The starting design is a nanobody that lays its three CDR loops against the helices of a DUF2524 domain-containing protein from Bacillaceae. Every structure and every change in binding described here is computed, not measured. Residues are numbered sequentially along each chain, not by an antibody scheme.

Target: MATRQSVENCLQQCEEVLRIASDEYTQGAKQEHYNDESYIEAQGLLQTAANEIETLVASGNLQQREQLKLMRNQIQQMQHNMIVLNR

Starting design: QVQLVESGGGSVQAGGSLRLSCAASGRNLGLYDMAWFRQAPGKERENVAVILGLSRITYYAESVKGRFTISRDNAKNTVYLQMNSLKPEDTAVYYCAAGLGDPRRYREPESYDYWGQGTQVTVSS

In CDR1, R27 forms a salt bridge and Y32 a hydrogen bond with target E41, L31 rests on target Q13 and L45, and D33 lies near the like charge of target E52. In CDR2, L54 packs against target Q13 and A49, while S55 hydrogen-bonds to target N9 and E52. CDR3 sets L100 against target G44 and L45, and P103 against target N51 and E52. This design is the first reference, meaning the best so far, on which each trial is built and judged.

The first trial combines L54P and S55R, and the variant shows greatly reduced predicted binding. No reliable pose emerges. Proline removes a backbone NH and arginine is far larger than serine, so either could upset CDR2's hydrogen bonds to target E52.

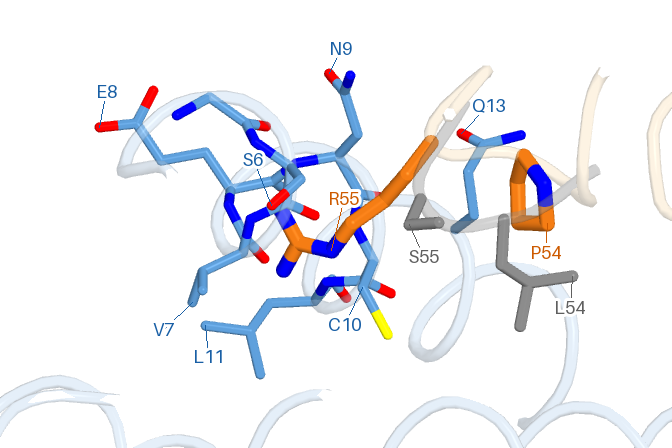
L54P and S55R overlaid on the earlier pose near target S6, N9 and Q13, with old side chains gray, new ones orange and target residues blue. Throughout, dashed lines are the polar contacts of just the one model drawn; some don't hold up in repeat predictions, and the text doesn't count them.

Together, L54F, S55P and P103I severely compromise predicted affinity. All three original residues contact target E52, and the variant has no dependable placement. Proline cannot replace the serine hydroxyl, though the other replacements may share the blame.

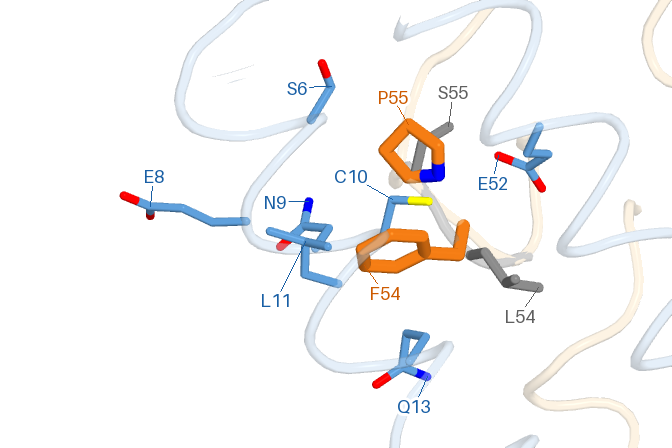
L54F and S55P overlaid on the earlier pose near target N9, Q13 and E52.

Following L54F and I57V, the binder is predicted to bind much more weakly, and its pose is uncertain. Phenylalanine may be too bulky between target Q13 and A49, while valine shortens the side chain resting on target S6.

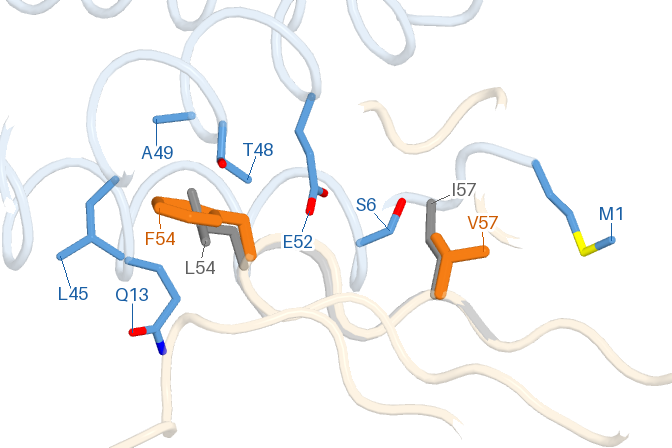
L54F and I57V with target S6, Q13 and A49.

R27K with S55A likely disfavors complex formation. Lysine keeps the salt bridge to target E41. Alanine keeps the backbone bonds to target N9 and E52 but loses the side-chain bond to E52 and the packing on target S6. Binder L54 gains contact with target T48 yet loses its own bond to E52. The missing hydroxyl is the likelier cause.

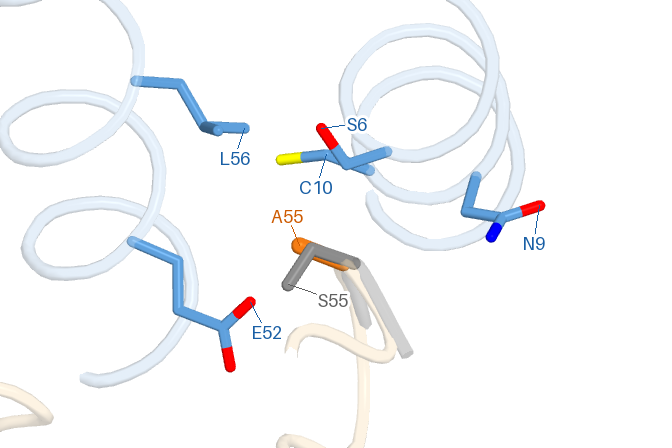
S55A with target S6, N9 and E52.

As a result of R27W, L31I and I57V, predicted affinity decreases steeply, leaving no trustworthy pose. Tryptophan cannot form the salt bridge to target E41, and isoleucine, branching nearer the backbone, may fit target Q13 and L45 less well than leucine.

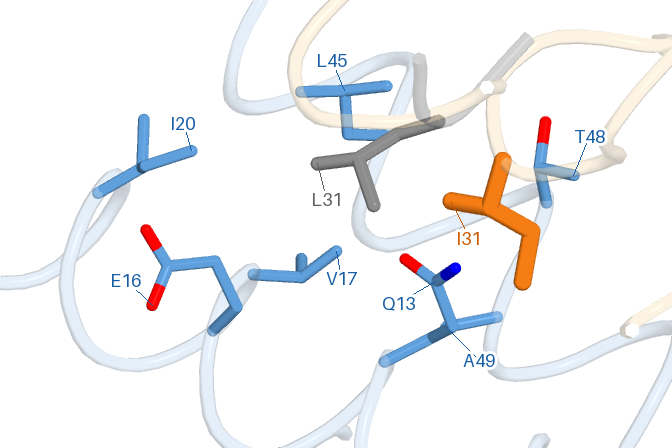
L31I with target Q13 and L45.

The variant carrying L31Y, S55L and L100P shows far poorer computed binding and cannot be placed reliably. It alters both leucines that cover target L45 and removes the hydroxyl bonded to target E52, so no single cause stands out.

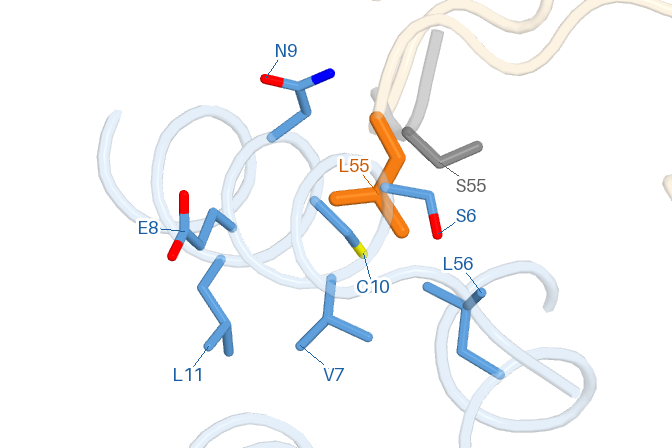
S55L overlaid on the earlier pose near target S6 and N9.

L54S alone sharply compromises predicted affinity, again without a credible pose. Serine is too small and polar to reproduce leucine's packing on target Q13 and A49. With phenylalanine and proline also appearing only in much poorer variants, the site seems to need leucine's shape as well as its hydrophobicity.

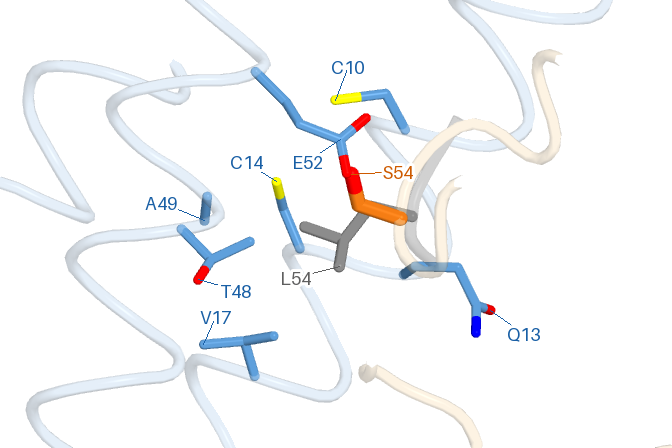
L54S overlaid on the earlier pose near target Q13, V17 and A49.

Following G30R, the binder is expected to bind more strongly. Glycine makes no steady contact, whereas arginine reaches target E16 in a salt bridge, which apparently outweighs the nearby positive charge of target R19. Binder L54 and the backbone of binder G101 also engage target T48. This variant becomes the reference.

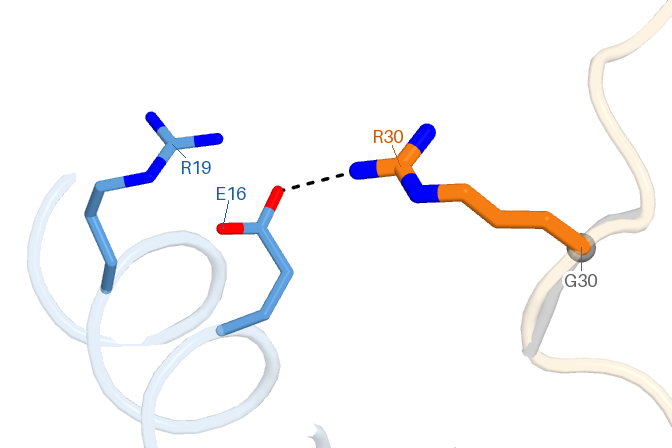
G30R with target E16 and R19.

D33T with D113N likely favors complex formation. Neutral threonine only grazes target E52, where aspartate sets one negative charge against another. Relief of that repulsion is a plausible explanation, but D113N, which makes no steady contact, also removes a negative charge. The two new contacts with target T48 lapse, and both replacements pass into the reference.

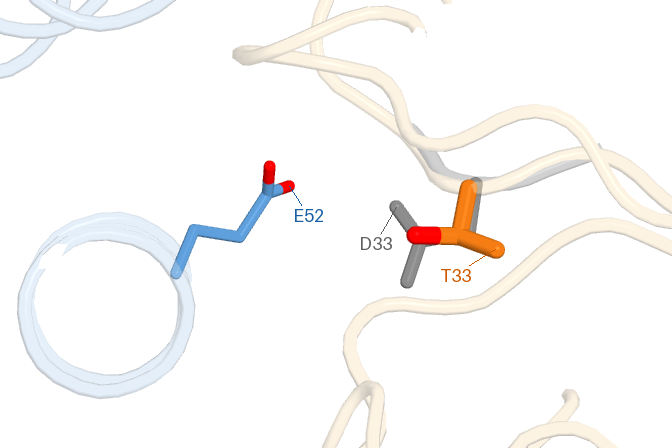
D33T beside target E52.

As a result of S55A and P103G, predicted affinity decreases. Alanine again gives up the side-chain bond to target E52, and glycine loses most of proline's packing on target N51 and E52. A backbone bond from binder L100 to target T48, present in the reference, also goes. Extra contacts from binder G53 and L54 evidently do not compensate.

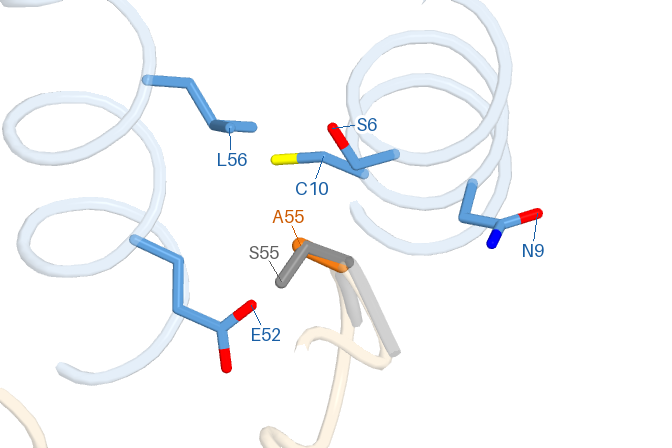
S55A with target S6, N9 and E52.

The Y59I variant shows essentially unchanged predicted binding. Tyrosine merely brushes target M1, and isoleucine has no steady contact, so little seems to be at stake. Binder L54 gains packing on target V17 while binder R30 loses packing on target E16. The reference stays.

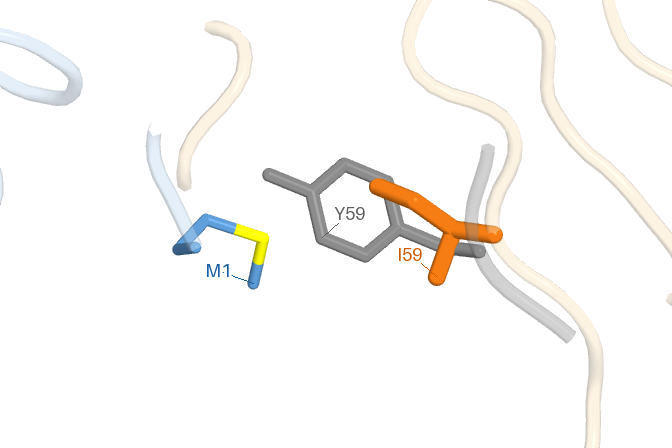
Y59I near target M1.

The combination of Y32R, T33I and P103L heavily compromises predicted affinity, and no convincing pose remains. It replaces the tyrosine bonded to target E41, puts a nonpolar group beside target E52, and exchanges the proline packed on target N51. Their separate effects are unknown.

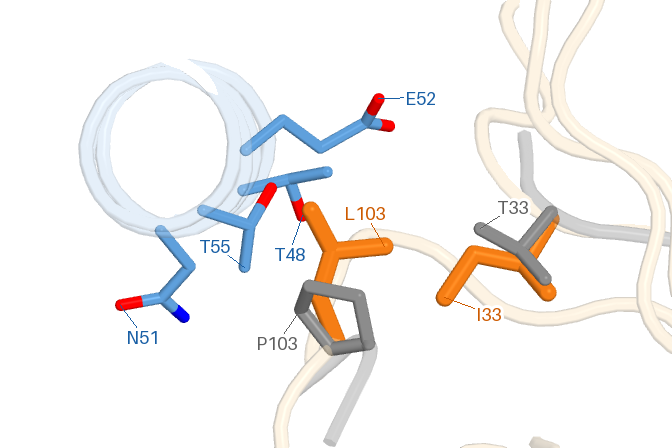
P103L and T33I overlaid on the earlier pose near target N51 and E52.

Following L29I, R104K and Y106R, the binder is predicted to bind more strongly. None of the new side chains touches the target steadily, and the old R104 only skims target T55. However, binder N28 now hydrogen-bonds to target E41 and packs on target E41 and L45, while binder R27 loses a salt bridge to target E37 and R30 its packing on target E16. CDR1 may have resettled, though no one replacement can be credited. All three enter the reference.

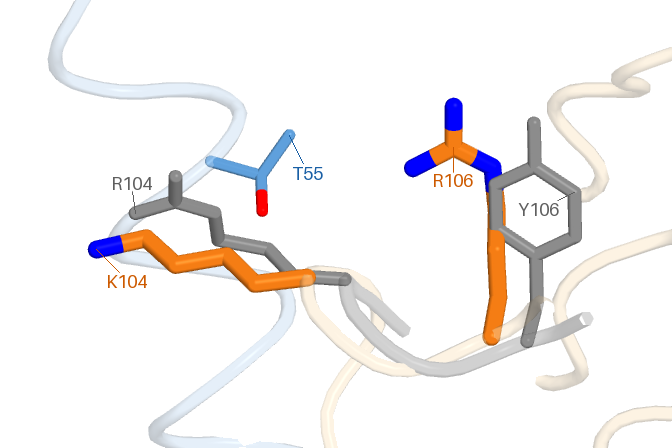
R104K and Y106R with target T55.

S111Q likely leaves complex formation about unaffected. Neither side chain has a steady target contact. A salt bridge appears between binder R27 and target E24 without evident benefit, and the replacement is not kept.

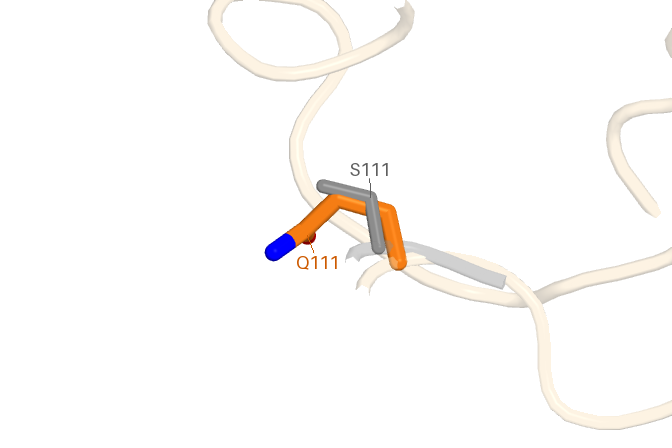
S111Q, with no target residue close enough to draw.

As a result of L52I and L100Y, predicted affinity decreases greatly. Isoleucine still packs on target E52. Tyrosine retains target G44 and the backbone bond to target T48 but loses target L45. CDR2 gains a backbone bond from L54 to target C10, while losing G53's bond to E52 and L54's packing on T48. Either replacement could be disturbing this close fit.

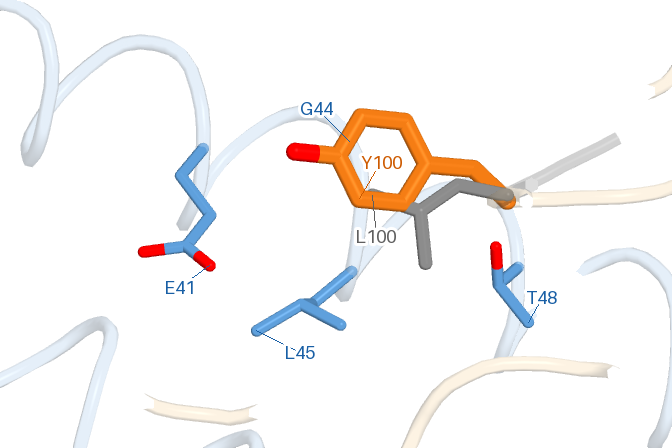
L100Y with target G44, L45 and T48.

The K104S variant shows about the same computed binding. Neither lysine nor serine contacts the target steadily, which suggests that the positive charge here is dispensable. The reference keeps lysine.

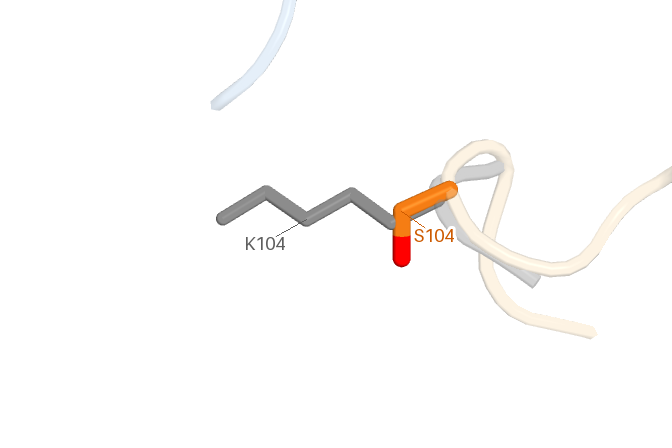
K104S, with no target residue near enough to show.

S55I on its own drastically compromises predicted affinity, with no reliable pose. Isoleucine cannot supply serine's side-chain bond to target E52, and its bulk may crowd target S6 and N9. Since even the small alanine appears only in weaker variants, both size and hydroxyl probably matter.

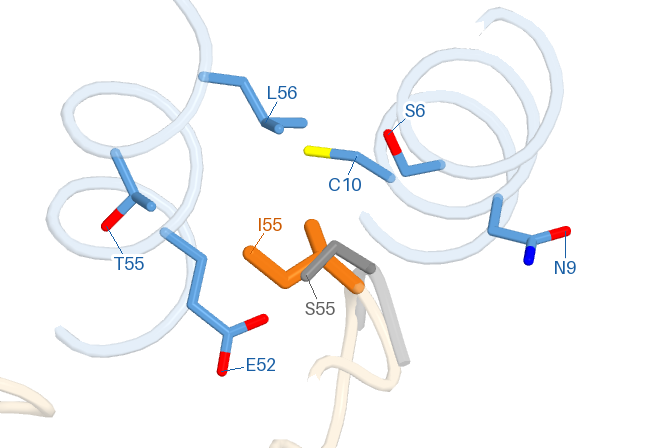
S55I with target S6, N9 and E52.

Following G53H, the binder is expected to bind far more weakly, and its placement becomes uncertain. In the reference, glycine's backbone hydrogen-bonds to target E52. A histidine ring probably prevents that close approach or distorts the loop.

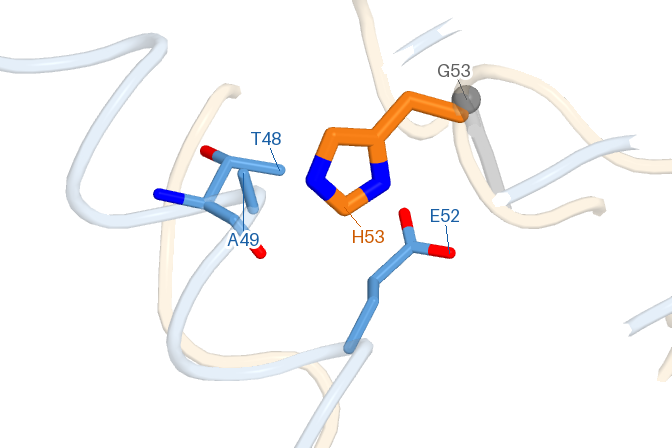
G53H overlaid on the earlier pose near target T48, A49 and E52.

The best design overall carries L29I, G30R, D33T, R104K, Y106R and D113N. Its interface is modelled with confidence, and its predicted binding is far better than at the start.

Final design: QVQLVESGGGSVQAGGSLRLSCAASGRNIRLYTMAWFRQAPGKERENVAVILGLSRITYYAESVKGRFTISRDNAKNTVYLQMNSLKPEDTAVYYCAAGLGDPKRRREPESYNYWGQGTQVTVSS

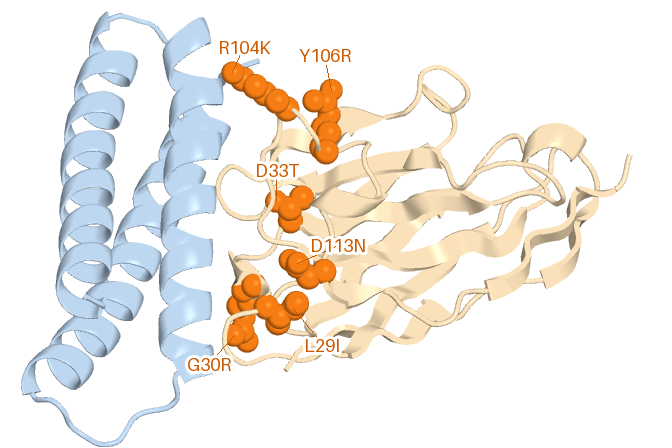
The final complex, with the target pale blue, the binder pale orange and side chains that differ from the start as orange spheres.

The predictions favor a binder that holds target E52 with a compact CDR2: glycine at 53 for a close backbone bond, leucine at 54 to pack on target Q13, V17, T48 and A49, and serine at 55 to bond with target N9 and E52. Single replacements at each of these positions are very costly. Around this core, the predictions favor keeping L31 and L100 on target L45, L52 on target E52, I57 on target S6 and P103 on target N51, although these are only ever changed in combination. Target E41 takes hydrogen bonds from the polar N28 and Y32.

Less negative charge on the binder also appears favorable, with a neutral residue at 33 and arginine at 30, though the latter's salt bridge to target E16 is not among the final contacts. Binder positions 59, 104 and 111 tolerate the individual replacements tried there. The predictions argue against bulk at 53 or 55, losing the hydroxyl at 55, departing from leucine at 54, and probably placing an acidic side chain beside target E52.